Minibinder mutations against a Saponaria officinalis S-protein homolog

The site on this S-protein homolog from Saponaria officinalis posed a mixed chemical problem. Its strands and loops placed aromatic side chains among acids, bases and amides, so the 81-residue minibinder had to cover nonpolar surface without leaving polar groups buried and unpaired. All structures and effects described here were computed, not measured.

Target sequence: MVPTLNHIVKILIITQIIFQMQIKPIIGGSTQLMDSKVHISNGLGPGQPPVRLRCQSKSDDLGTRILQRGQTMNWGFTVNFWGTTLYFCHFYWKDKQISFNVFRAKDEKDTSKLETFWDVREDGFYHRRNNEDWVRKHGWDQ

Starting binder: QEREERVELLLAVQRRYARRRARRAPASNPSNAAANGAPFLLTEEEIQGMSDQEVERRLEVFLEFEREEDEEERARRALAQ

Predicted starting complex, target first:
Amino acid sequence: MVPTLNHIVKILIITQIIFQMQIKPIIGGSTQLMDSKVHISNGLGPGQPPVRLRCQSKSDDLGTRILQRGQTMNWGFTVNFWGTTLYFCHFYWKDKQISFNVFRAKDEKDTSKLETFWDVREDGFYHRRNNEDWVRKHGWDQ
Amino acid sequence: QEREERVELLLAVQRRYARRRARRAPASNPSNAAANGAPFLLTEEEIQGMSDQEVERRLEVFLEFEREEDEEERARRALAQ
């Protein structure tokens, strides 16, 4: 089957873009593009029991973690080529639990050096990017 | 009953997720490959004990994973044409 001229040009342009993205990280001797990070902190008040959680993406599994009051976990990653990177976490605290996405690449205009923060509080889950203000996004048992 | 259909769907979507994980995409950061235990899946008993809202929240997570993977596959096919 012989593609039309427009088809050939589109394929060549897309191939060049893909090649540039695939080669660029490797050629420099470092494969790291700009990293994104997610931070999760236990912002519960004094006397509260710890939070247990497990976070995963398609390719990453951080295992079960226990955060005592004031403790933080974080991890870094490179957003995939398609811009579809997702991480979700399942949280347990007392007799409560919840799952939700803690990172969705499609929500972000620029993921380079993006720091995403989640703070676990008695009334739910607060989110911010970089140095922005906290916003409550989820409640417990919802 | 609609709840029963949603629970069955969640079980099916979780099984598909586990199969996709078993094909072992490389970790995006090798330090993030800490646990090699079974994928984090809830048993049927655990899901049956969830509220309707918890079932729907968990469904949204897994359905989004599938949607994003389907978008990736469609993009790959389009590039191959």
């Amino acid at each position: 089957m012989v593609p039309t001229l427009n088809h050939i040009v589109k394929i060549l342009i897309i191939t060049q873009i893909i090649f540039q993205m695939q080669i660029k990280p490797i050629i420099g001797g470092s494969t790291q593009l700009m990293d994104s990070k997610v931070h999760i902190s236990n912002g519960l008040g004094p006397g509260q029991p710890p939070v247990r959680l497990r976070c995963q993406s398609k390719s990453d599994d951080l295992g079960t973690r226990i955060l005592q009051r004031g403790q933080t976990m974080n991890w870094g990653f490179t957003v995939n080529f398609w811009g579809t990177t997702l991480y979700f976490c399942h949280f347990y605290w007392k007799d409560k639990q919840i799952s939700f996405n803690v990172f969705r690449a499609k929500d972000e205009k620029d993921t380079s050096k993006l720091e995403t923060f989640w703070d676990v509080r008695e009334d739910g889950f607060y989110h911010r990017r970089n140095n922005e203000d906290w916003v409550r996004k989820h409640g417990w048992d919802q | 009953q609609e709840r029963e259909e949603r629970v069955e769907l969640l079980l099916a979507v979780q099984r598909r997720y586990a199969r996709r994980r078993a094909r072992r995409a490389p970790a995006s950061n090798p330090s993030n490959a800490a646990a090699n235990g079974a994928p984090f899946l809830l048993t049927e008993e655990e899901i049956q004990g969830m509220s309707d809202q918890e079932v729907e929240r968990r469904l949204e997570v897994f359905l989004e994973f599938e949607r994003e993977e389907d978008e990736e596959e469609r993009a790959r096919r389009a590039l191959a044409q």

Each design was made from, and compared with, the best one so far, called the incumbent. Mutations always refer to the binder.

Design 1 combined E64M and L79W in helix 3. E64 had touched target L86, hydrogen-bonded to N101 and formed a salt bridge with R104, while L79 had rested on target W82. The pair was predicted to impair binding. No reliable complex emerged. Methionine could not replace the salt bridge, but the bulkier tryptophan may also have been responsible.

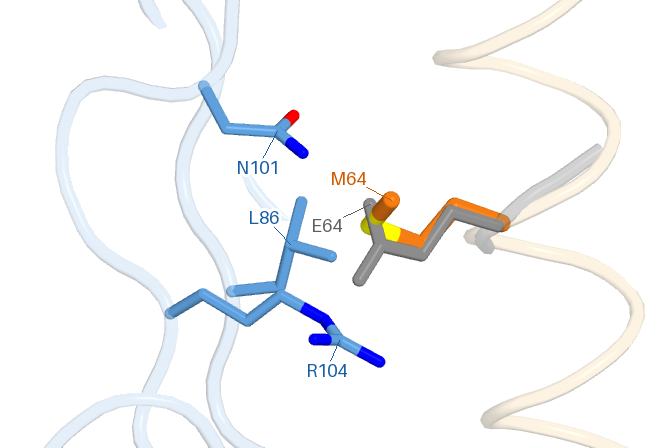
E64M beside target L86, N101 and R104, with the old side chain gray, the new orange and target residues blue. Dashes in these pictures mark polar contacts in a single prediction; only those that persist from model to model count as bonds in the text.

Design 2 made R58Q in helix 3, where arginine had hydrogen-bonded to target H90 and S99. It came out behind in the prediction, and its placement was uncertain. Glutamine, though polar, probably lacked the reach or the array of donors that arginine offered.

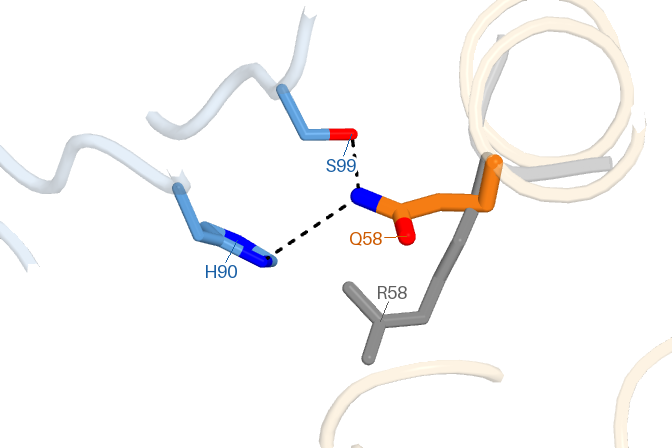
R58Q with target H90 and S99.

Design 3 introduced E72A in helix 3. The glutamate had formed a salt bridge with target K58, hydrogen-bonded to T84 and lain against W82. The mutation was predicted to be severely damaging. No dependable pose was found, plausibly because alanine surrendered both the charge pairing and the packing.

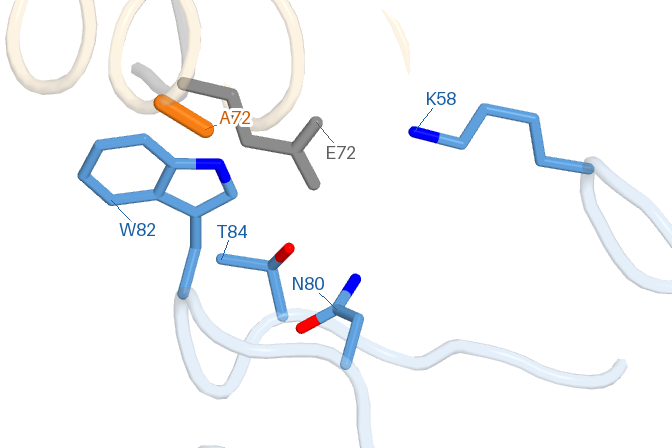
E72A laid onto the earlier pose, with target K58, N80, W82 and T84.

Design 4 carried V55I, at a helix 3 position with no lasting target contact. It was predicted to bind more tightly and became the incumbent. Isoleucine also stayed clear of the target, although binder A34 now touched target D61. The extra methylene may have improved the binder's internal packing, but the contacts did not establish a cause.

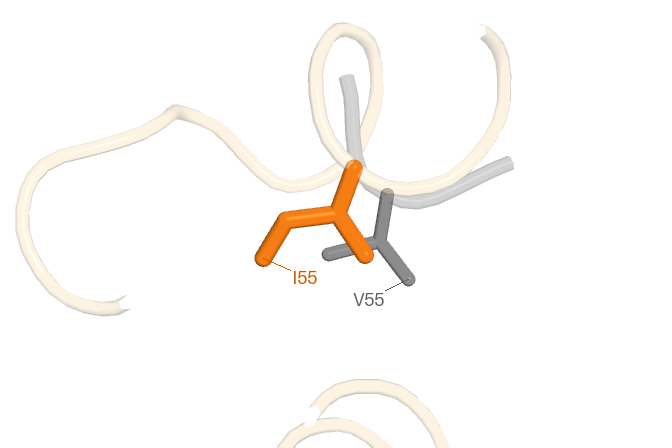
V55I, with no target residue close enough to draw.

Design 5 made R58H, replacing the arginine that bonded to target H90 and S99. Predicted binding was much weaker. Histidine kept a bond to S99 and leaned on target F88 but lost H90, and binder Y17, R21 and S28 lost bonds to the target's S57–D60 loop. The short ring apparently could not span arginine's partners.

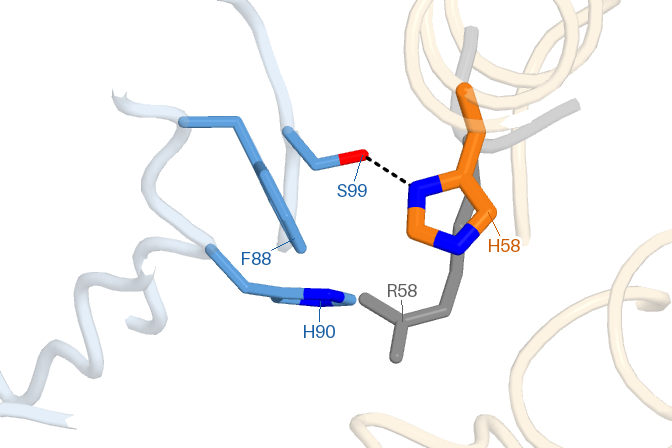
R58H with target F88, H90 and S99.

Design 6 paired N36R in the long loop with F65W in helix 3. N36 had grazed target R54, and F65 had sat against target S57, K58, L86 and F88. Together they were predicted to impair binding. R36 only brushed target S59, while W65 kept its neighbors and added Q56. Binder E54 gained bonds to target S99, but Y17 and R21 lost theirs to the target backbone. The larger ring may have crowded that region, though neither mutation was tested alone.

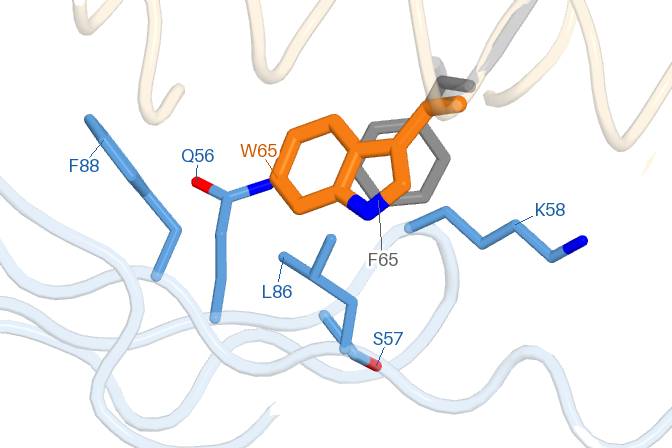
F65W with target Q56, S57, K58, L86 and F88, the old binder laid onto the new pose.

Design 7 joined Y17I in helix 1 to N29Y in the long loop. The old residues had hydrogen-bonded to the backbones of target S57 and G76, respectively. The design fell far behind in the prediction and had no trustworthy pose. Isoleucine lacked the hydroxyl and tyrosine may have been too bulky for the loop, but their effects could not be separated.

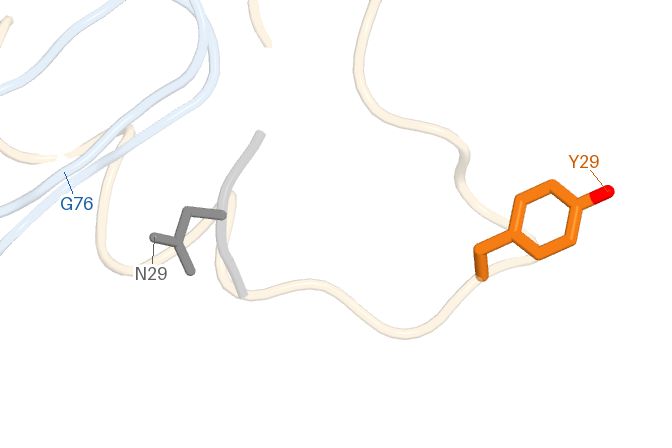
N29Y laid onto the earlier pose, with target G76.

Design 8 combined F40E in the long loop with F62Y in helix 3. Both phenylalanines had touched target F88, and F40 also Q56. The pair was predicted to improve binding and joined V55I in the incumbent. E40 lay lightly against target R54, H90 and Y92, while Y62 kept F88 and both packed against and hydrogen-bonded to H90. Binder Y17 settled onto target Q56 and F88, although Y17, R21 and N29 each lost a bond to the target backbone. The added hydroxyl and an acid near R54 were both plausible contributors.

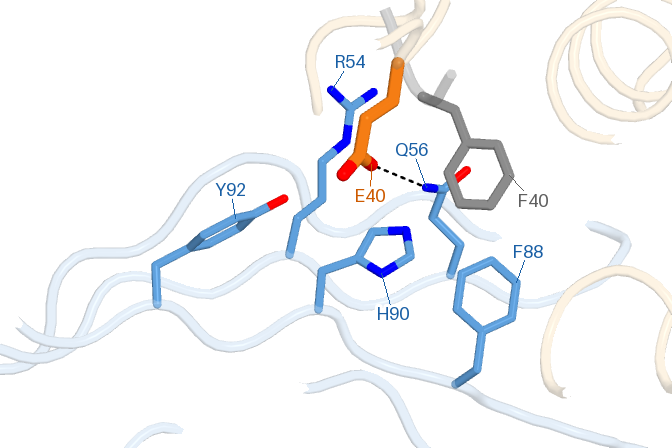
F40E with target R54, Q56, F88, H90 and Y92.

Design 9 applied R58H to this incumbent, in which the arginine lay on target H90 and bonded to H90, Y92 and Q97. It was predicted to impair binding sharply, and no credible complex formed. Histidine again seemed unable to serve such widely spread partners.

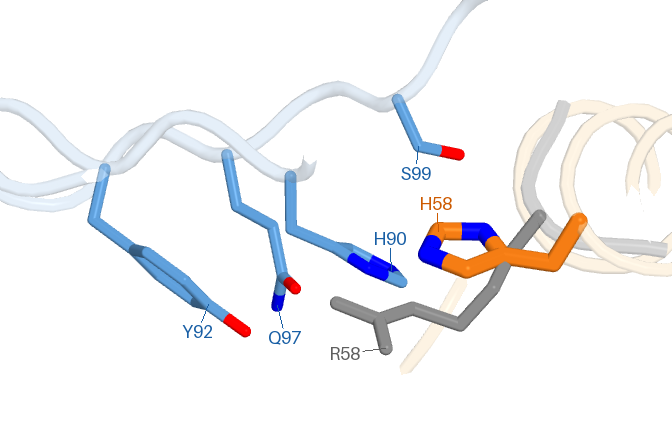
R58H with target H90, Y92, Q97 and S99.

Design 10 brought together Q53R and R57A in helix 3. Q53 had touched target D141 and bonded to the Q142 backbone. R57 had lain on target I98, bonded to H138 and formed a salt bridge with D141. The design was predicted to bind far more weakly, with its placement unresolved. A nearby arginine apparently did not make up for R57, though Q53R may have done harm itself.

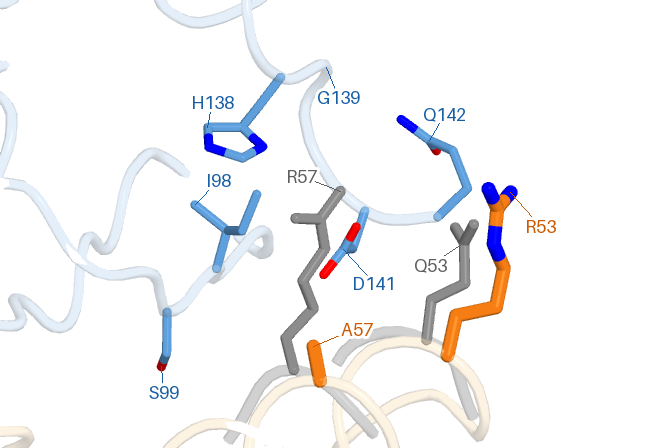
R57A and Q53R laid onto the earlier pose, with target I98, S99, H138, G139, D141 and Q142.

Design 11 made E54D in helix 3, where glutamate had touched target Q97 and D141 and bonded to the Q97 backbone. The shortening was predicted to be very damaging. Aspartate still touched Q97 but lost the bond, and binder R57 lost its bond to target H138. Since the charge was unchanged, reach probably mattered.

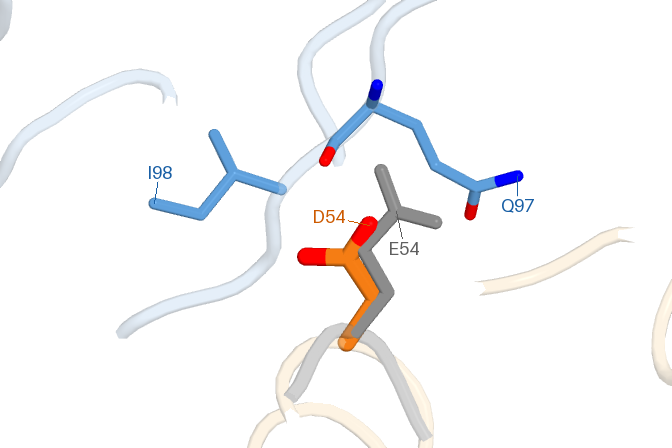
E54D with target Q97 and I98, the old binder laid onto the new pose.

Design 12 introduced R24Q at a loop residue that had lain against target K58. It came out far behind in the prediction. Glutamine held no contact and the binder shifted, losing Y17's packing on target Q56 and the bonds from E54 and R57 to target Q97 and H138. The long arginine may have helped set the binder's orientation.

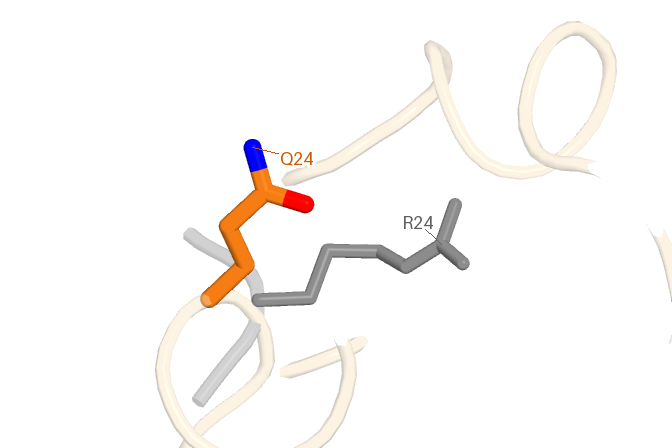
R24Q, the old binder laid onto the new pose, with no target residue close enough to draw.

Design 13 coupled R58H with E69L in helix 3. R58 had bonded to target H90, Y92 and Q97, whereas E69 had only skimmed target K58. Predicted binding dropped steeply, leaving no reliable pose. R58H alone had done likewise, so the leucine's effect remained unknown.

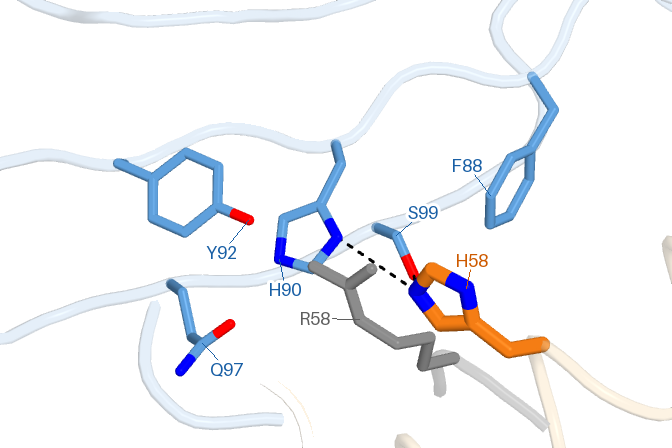
R58H with target F88, H90, Y92, Q97 and S99.

Design 14 made V61E in helix 3, where valine had nestled against target F88, S99 and F100. The mutation was predicted to impair binding greatly. No convincing complex was found, probably because burying a carboxylate on this largely nonpolar patch was costly.

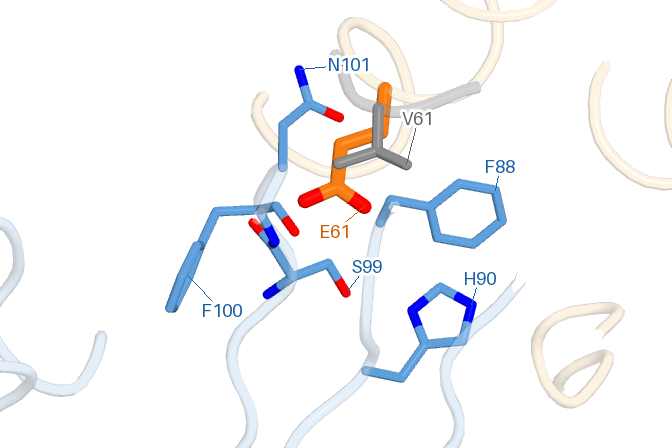
V61E laid onto the earlier pose, with target F88, H90, S99, F100 and N101.

Design 15 carried E40T, replacing the loop glutamate that grazed target R54, H90 and Y92. It was predicted to bind more weakly. Threonine made no lasting contact, and binder A38 lost its backbone bond to target R54, although N29 regained its bond to target G76. The acid may have helped hold the loop near R54.

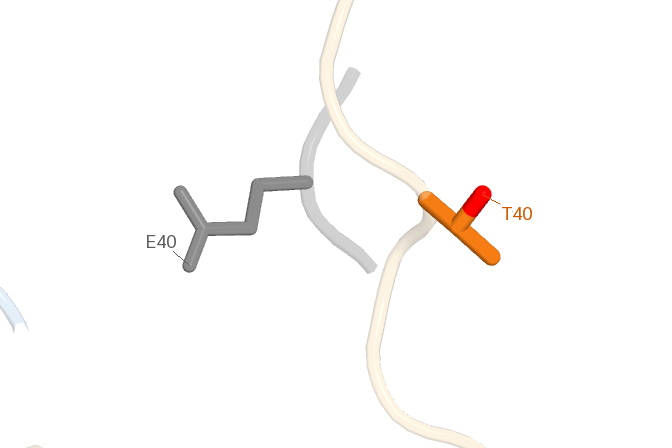
E40T, the old binder laid onto the new pose, with no target residue close enough to draw.

Design 16 made R57I, at the arginine that engaged target I98, H138 and D141. It finished far behind in the prediction, without a dependable pose. Isoleucine offered nonpolar surface but, like alanine, no hydrogen bond or salt bridge, suggesting that the charged tip mattered.

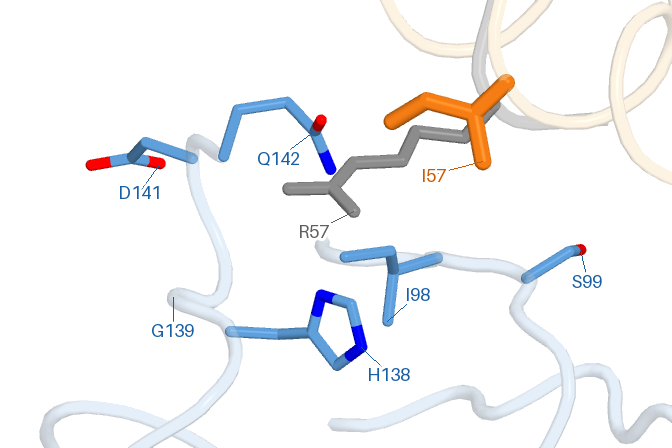
R57I with target I98, S99, H138, G139, D141 and Q142.

Design 17 introduced S51R in the loop before helix 3, where serine had just brushed target Q142. It was predicted to be tolerated, with little change, and was not carried forward. Arginine formed a salt bridge with target D95 and bonded to the D95 and Q142 backbones. Repulsion from nearby target K96 may have offset those gains.

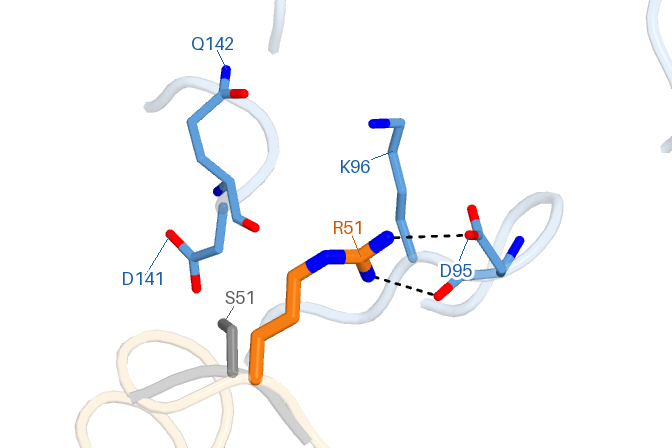
S51R with target D95, K96, D141 and Q142.

Design 18 made R76Y in helix 3. The arginine had rested on target W82, close to the like charge of K58. The swap was predicted to be highly damaging. Tyrosine kept no target contact, and binder M50 and E54 lost interactions with target Q97. Arginine's contact with the indole may have outweighed the repulsion, though this left the distant losses unexplained.

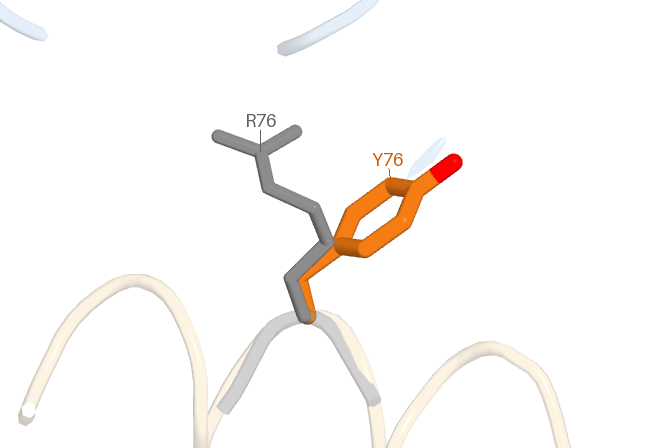
R76Y, the old binder laid onto the new pose, with no target residue close enough to draw.

The best overall was design 8, carrying F40E, V55I and F62Y. It had a confidently modelled interface and was predicted to bind far more tightly than the starting binder.

Final binder: QEREERVELLLAVQRRYARRRARRAPASNPSNAAANGAPELLTEEEIQGMSDQEIERRLEVYLEFEREEDEEERARRALAQ

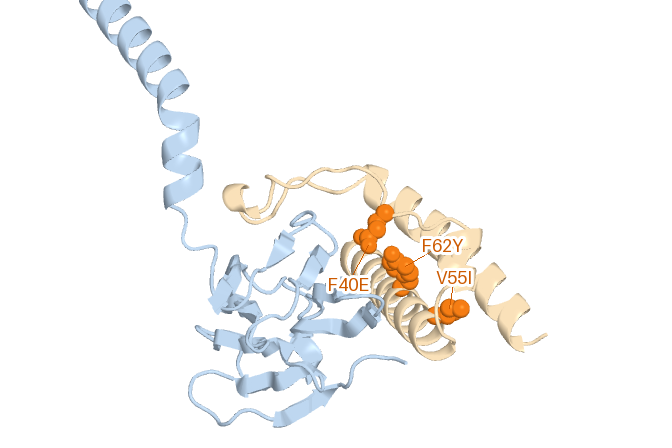
The final complex, with the target pale blue, the binder pale orange and side chains that differ from the start as orange spheres.

The predictions favored an interface carried by helix 3, with a nonpolar center and long charged side chains around it. At the center, binder V61 supplied a small hydrophobic group against target F88 and F100, flanked by the aromatic F65 and Y62, the latter bonding to target H90. Around it, the favored binder residues were R57 for target D141 and H138, R58 for target H90, Y92 and Q97, E54 for the target Q97 backbone, E72 for target K58, and R76 for target W82. Binder E64 and E68 paired with target R104 and K106, though neither was tested alone. Beyond that helix's contact face, the predictions favored binder R24 against target K58, glutamate over threonine at 40, and isoleucine at 55. They argued against placing a charge at 61, shortening the side chains at 24, 54, 57, 58 or 72, and exchanging R76 for tyrosine.